The starting design was a 79-residue minibinder that lay with its second and third helices against a LuxR family two-component transcriptional regulator from Georgenia. Nothing was measured experimentally; all structures and binding effects were computational predictions.

Target sequence: MAQIVLVHDHPVVRLGLRTVLAGEPDLAVVGEATSAPGAVRAVSNHRPDLVVLDVRLEGRPLGPELCRTLKTAPDGPAVLVLAARAAATEMTAMYLAGADSFVDQTSTTGEIVASVRATLGGRRVWAPHPLPVNGAHGPPVPHPDPPEHLTPREREVLGLLLQRLTNAEIAAELHLGMPTVKTHVSAVLRKLGLTRRLDLFHDES

Starting binder sequence: HPPLATRFRLLKERFRRFLAIVEEPTVYWGVMILFQHLQDVEARWRRGEISEAKASELLGQTKAALQIAEDYHAEMMAQ

Co-folded model of the target and the binder:
Amino acid sequence: MAQIVLVHDHPVVRLGLRTVLAGEPDLAVVGEATSAPGAVRAVSNHRPDLVVLDVRLEGRPLGPELCRTLKTAPDGPAVLVLAARAAATEMTAMYLAGADSFVDQTSTTGEIVASVRATLGGRRVWAPHPLPVNGAHGPPVPHPDPPEHLTPREREVLGLLLQRLTNAEIAAELHLGMPTVKTHVSAVLRKLGLTRRLDLFHDES
Amino acid sequence: HPPLATRFRLLKERFRRFLAIVEEPTVYWGVMILFQHLQDVEARWRRGEISEAKASELLGQTKAALQIAEDYHAEMMAQ
Repeated sequence: MAQIVLVHDHPVVRLGLRTVLAGEPDLAVVGEATSAPGAVRAVSNHRPDLVVLDVRLEGRPLGPELCRTLKTAPDGPAVLVLAARAAATEMTAMYLAGADSFVDQTSTTGEIVASVRATLGGRRVWAPHPLPVNGAHGPPVPHPDPPEHLTPREREVLGLLLQRLTNAEIAAELHLGMPTVKTHVSAVLRKLGLTRRLDLFHDES
Repeated sequence: HPPLATRFRLLKERFRRFLAIVEEPTVYWGVMILFQHLQDVEARWRRGEISEAKASELLGQTKAALQIAEDYHAEMMAQ
């Protein structure tokens, strides 16, 4: 029986997720939280196998900081992000904070449950609903750089890679030439210690 | 009590009527999760992947959750 804590500030969303997950014989929702401090307490109390969380809590972008806190513990839970219309910058922030999986909230219940099981099995599921970087929302919120290597442009490229855009789509989105995009993609992969773009979506065994 | 197929049809109709009036996007999404869950439970039952008893249990839990969502929405609208 895998133990899950749900972290979301909206009661109807938590109700829906609880109902779906409780319907599965191998899954148990053991705690719920509406805030980052509440989530930390729930994880401390229940020691769950998985936390399902949103990028935003209480209308604020607290998901990355919470995820980072949970992943700092050596035996901390797996973290699956379930979020709507996440921007590339938000996806980058969650990835660098150590989120194991990222699933769009418009996924079917079957896809959500499958993603939960995959994540519990040590697999990474990265299935966001793509949003354009330019013109879809206001400017990115400034945030501390990740471990010393990624430039601001490289963080944008990483976010688009995590949305599964092709190099041609990234070039179109950022108004760059293909050689420039290839250079950025190579630099991102190298700085993350990865060989191939598909490695972004796989756990290390 | 009514056949399970009838219970699924009636609950799906109740979901459709409620979703038609919900305008708040987050409530709508939470109820859509429940509606998709109901449809998945029905499909699994019709494919023989879960027993009639299990399908009836999950239907009942989904119906109770819809009632809670409806009550939440009514409280919102009363304010």

Along binder helix 2, T26 met target H10, W29 reached target V13, L82 and Q105, and Q36 contacted target T109. Binder I33, L34 and H37 covered the target helix from G16 to V20, and binder R44 formed a salt bridge with target E24. From helix 3, A65 and I68 rested on target L15, and Y72 on target H10, P11 and V12. All mutations were made in the binder, and each mutant was compared with the parent sequence, meaning the best design at that point.

In the starting binder, L34→V + Q36→H was predicted to reduce binding sharply. The shorter valine kept target G16 but lost T19, while histidine only grazed target T106 to T109, without glutamine's hydrogen bond to the T109 backbone. Binder V27 gained contact with target V12, but W29 lost much of its hold. Either mutation could have been responsible, and neither was kept.

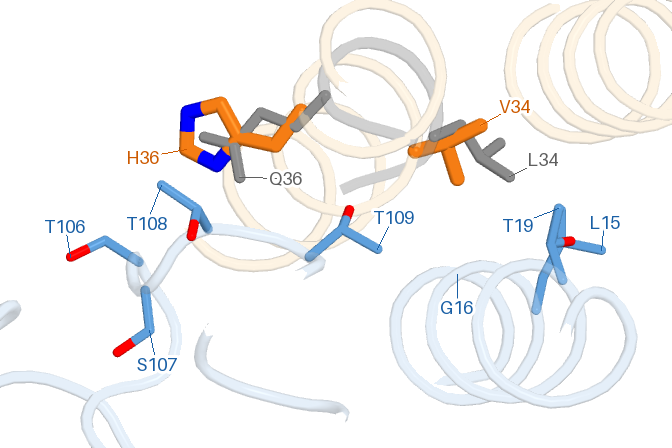
L34→V + Q36→H near target G16, T19 and T106 to T109, with old side chains in gray, new ones in orange and target residues in blue. These views use one predicted model apiece and draw its polar contacts as dashes; the text follows the consensus of the predictions, so the two can differ.

In the I33→H + A69→G mutant, the modelled interaction was weakened. Histidine traded isoleucine's packing on target G16 and L17 for contacts with Q105 and I112 and hydrogen bonds to the Q105 and S107 backbones. Binder position 69 remained marginal, the pose shifted, and W29 again lost contacts. Lost nonpolar packing or a helix loosened by glycine may have outweighed the new bonds.

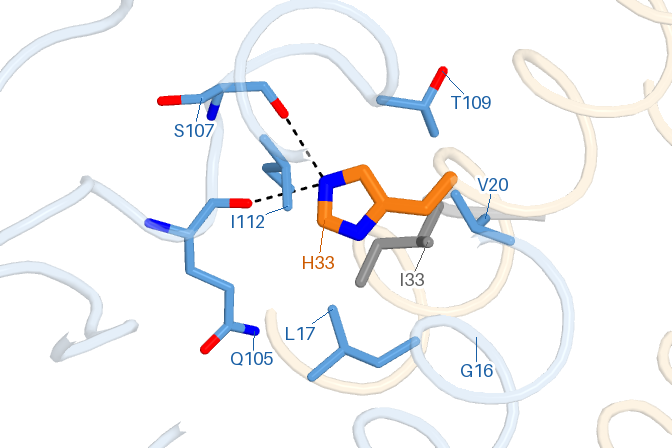
I33→H with target G16, L17, Q105, S107 and I112.

Q36→M + L58→Y left predicted binding about the same. Methionine lay against target T108 and T109 without the former hydrogen bond, and tyrosine settled on target G23, which leucine had only brushed. The gains and losses may have cancelled, and the parent sequence was retained.

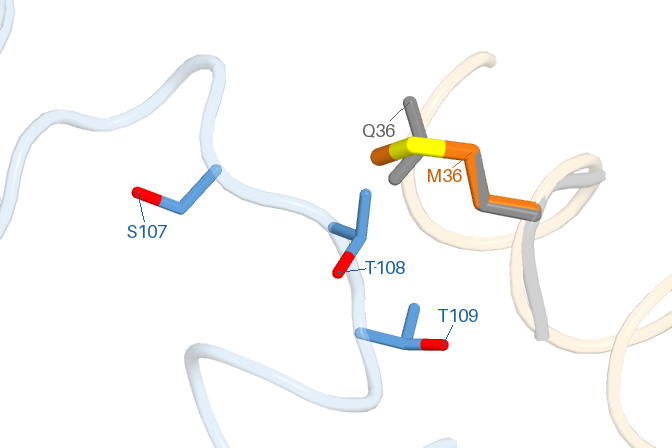
Q36→M beside target S107, T108 and T109.

The W29→D mutant was computed to bind more strongly than the parent sequence. Tryptophan had contacted target V13, L82 and Q105 and hydrogen-bonded to the Q105 backbone, whereas aspartate merely skimmed A84 and Q105. Binder Q36 also lost its packing against target T109. These losses did not explain the gain, although the bulky ring may have been awkward to accommodate. W29→D was carried forward.

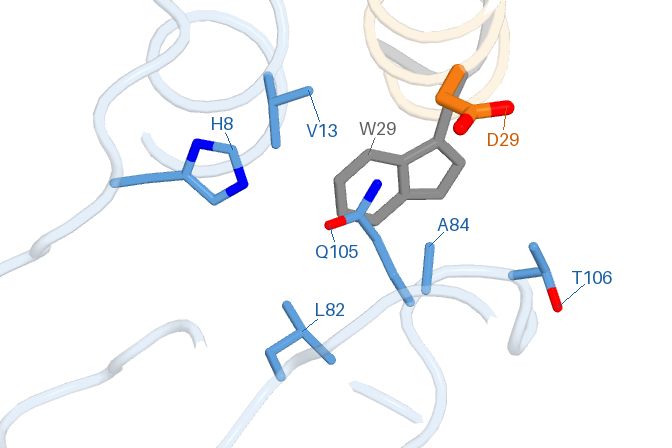
W29→D among target V13, L82, A84 and Q105.

The binder bearing L34→K fell far short of the parent sequence in predicted binding. Leucine had covered target G16 and T19, but the mutant could not be placed reliably. A charge was probably poorly tolerated on this closely fitted helical surface.

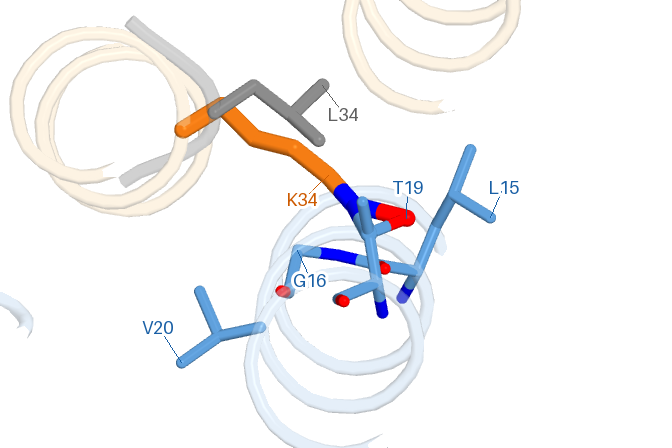
L34→K with target L15, G16, T19 and V20.

Versus the parent sequence, D29→A was expected to bind about equally well. Alanine retained only a faint contact with target Q105, suggesting that the earlier gain owed more to removing tryptophan than to adding a charge. D29 was retained.

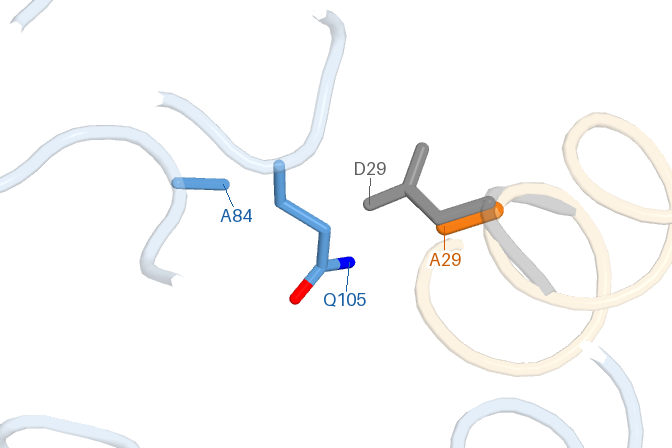
D29→A beside target A84 and Q105.

In this binder, H37→F + T62→Y greatly reduced computed binding. Histidine had rested on target V20 and threonine had lightly touched T19, but the mutant gave no dependable binding geometry. The larger aromatic groups may have crowded the target helix, although their effects could not be separated.

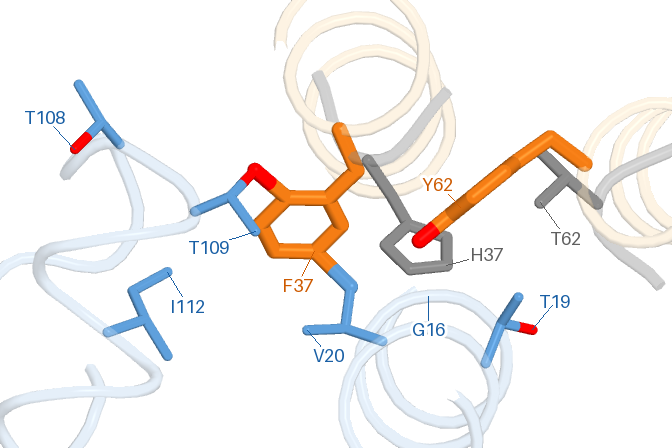
H37→F + T62→Y near target T19, V20 and T109.

In the V27→F mutant, the predicted interaction was strengthened. Valine, early in helix 2, had scarcely reached target H10 and V12, whereas phenylalanine packed against both. Binder Y72 gave up those same contacts, so the new ring plausibly covered this patch better. V27→F joined the parent sequence.

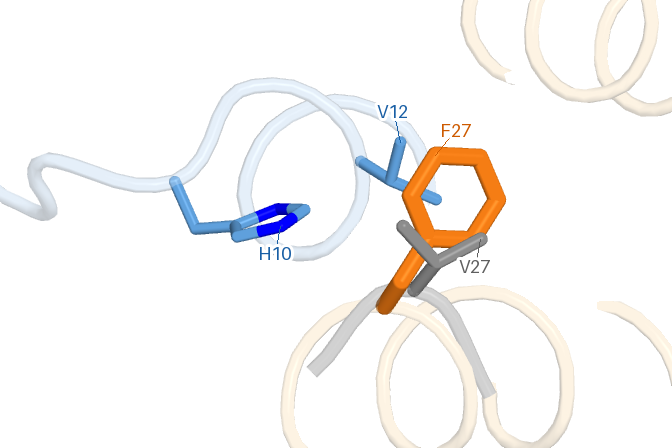
V27→F with target H10 and V12.

L58→P rendered the modelled binder less adherent to the target. Leucine's slight contact with target G23 disappeared, and binder A65 lost a contact it made with target T19 in the parent sequence. Proline, which lacks a backbone amide hydrogen, probably distorted helix 3.

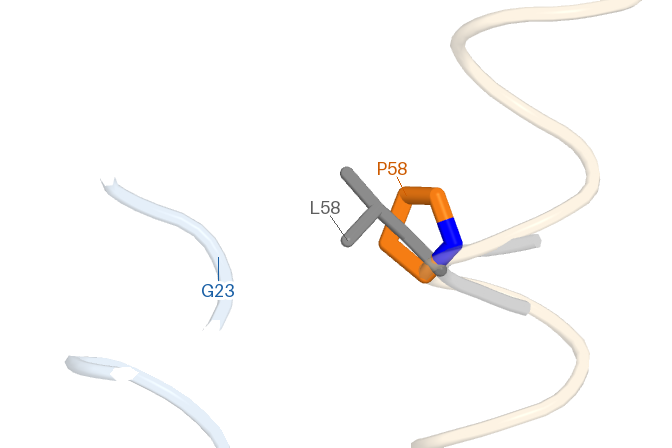
L58→P near target G23.

The I68→F mutant was predicted to bind less strongly than the parent sequence. Both side chains lay on target L15, but binder A65 again lost target T19. The larger ring may have nudged helix 3 away from the target.

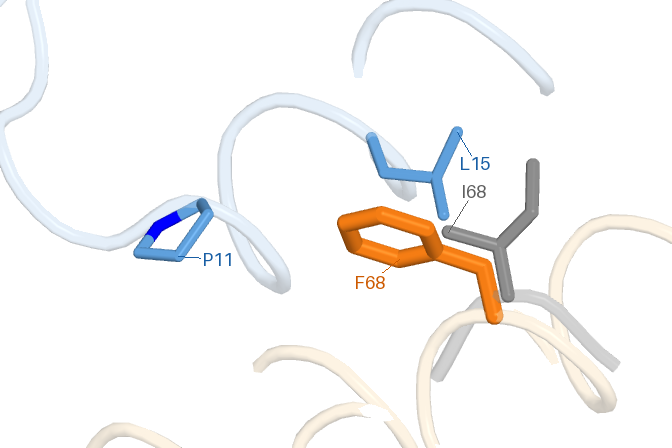
I68→F with target P11 and L15.

The binder bearing Q36→N + K54→R outperformed the parent sequence in computed binding. Binder position 36 only skirted the target segment from T106 to T109, both before and after. Arginine, on helix 3, hydrogen-bonded to the backbone of target G23, which lysine had hardly reached. Target T109 also gained a backbone hydrogen bond with binder H37 and packing from binder D40. Neither mutation was tested alone, and both were carried forward.

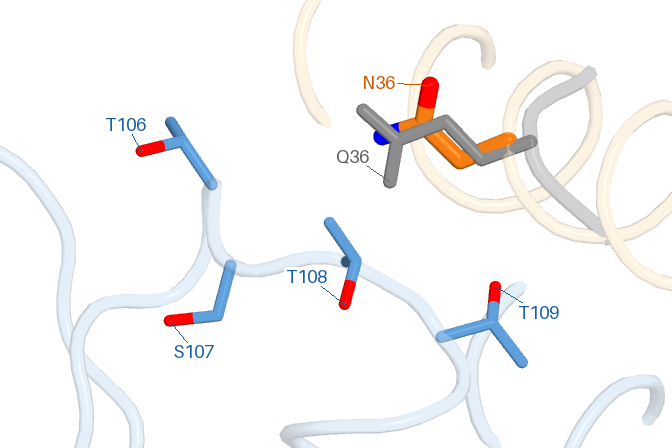
Q36→N beside target T106, S107, T108 and T109.

Versus the parent sequence, E24→L was expected to bind worse. This binder loop position made only glancing contact with target H10 in either form, so the contacts did not account for the decline.

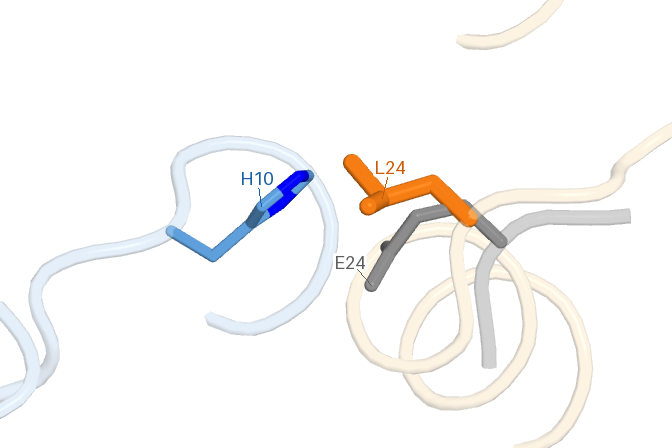
Binder E24→L near target H10.

In this binder, H37→L did not appreciably alter predicted binding. Leucine kept the contact with target V20 and the backbone hydrogen bond to T109, and also reached T19. Binder N36 gained a backbone hydrogen bond to target T109 as well. These additions brought no clear benefit, and H37 stayed, although its ring appeared dispensable.

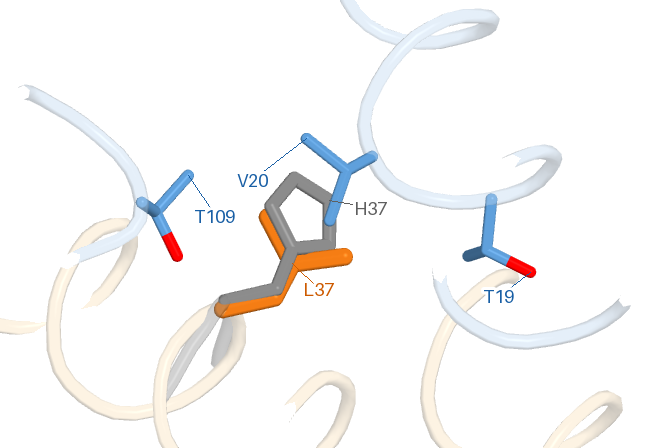
H37→L with target T19, V20 and T109.

In the L34→F + I68→T mutant, the computed interaction was greatly weakened. Phenylalanine kept target G16 but exchanged T19 for V12 and L15. Threonine still met target L15, and binder I33 gained target V13. The loss of T19, or a smaller and more polar partner for L15, may have outweighed the added contacts.

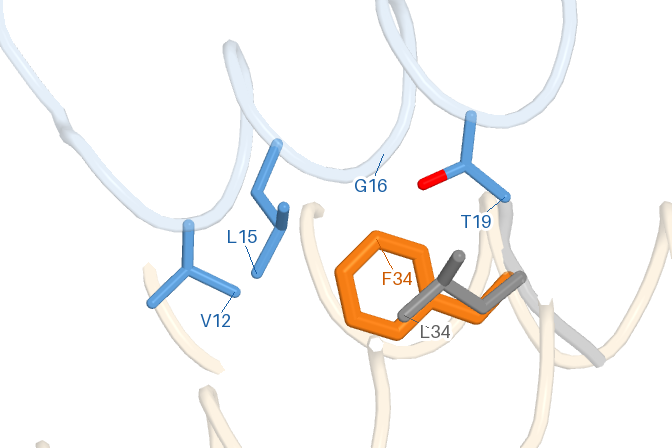
L34→F among target V12, L15, G16 and T19.

G30→W + L58→N rendered the binder far less adherent in the prediction. Glycine had sat lightly against target V12, V13 and G16, and leucine near G23, but no trustworthy placement emerged for the mutant. There was probably no room for tryptophan, although asparagine, a poor helix former, may also have contributed.

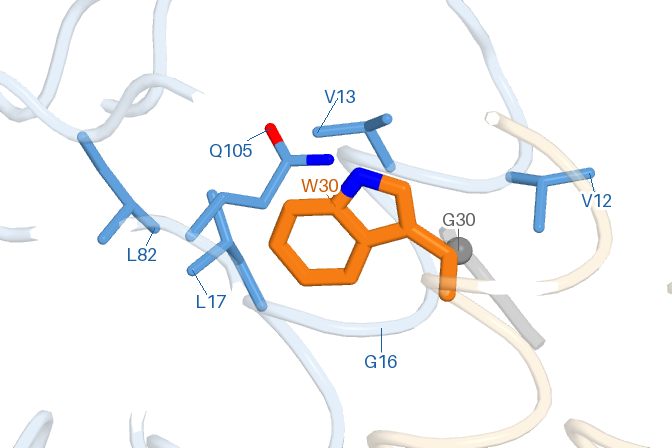
G30→W with target V12, V13, G16 and L17.

The best design overall carried V27→F + W29→D + Q36→N + K54→R and was predicted to bind far better than the starting design. Its interface was modelled with confidence and included a salt bridge between binder D29 and target R85.

Final binder sequence: HPPLATRFRLLKERFRRFLAIVEEPTFYDGVMILFNHLQDVEARWRRGEISEARASELLGQTKAALQIAEDYHAEMMAQ

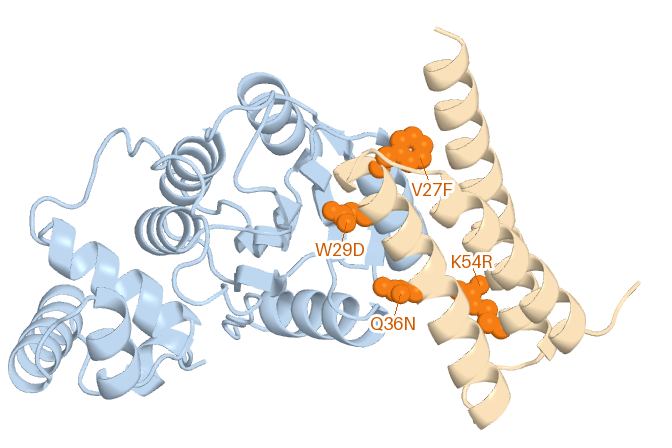
The final complex, with the target in pale blue, the binder in pale orange and side chains that differ from the start as orange spheres.

The predictions favored a close, largely nonpolar fit along the target helix from P11 to G23. Aliphatic binder residues I33, L34, A65 and I68 covered its middle, aromatic F27 covered target H10 and V12 alongside binder T26 and Y72, and either histidine or leucine at binder position 37 served target V20. Binder position 29 did better with a small side chain than with tryptophan. Polar contacts completed the favored interface, with binder R44 meeting target E24, binder R54 (introduced together with N36) meeting the target G23 backbone, and binder H37 and D40 engaging target T109.

The predictions disfavored lysine at binder position 34, proline at 58, phenylalanine at 68 and leucine in place of binder E24. Less certainly, because the mutations came in pairs, they also argued against resizing L34, making I33 polar, or placing large aromatic groups at binder position 30 or at 37 and 62 together.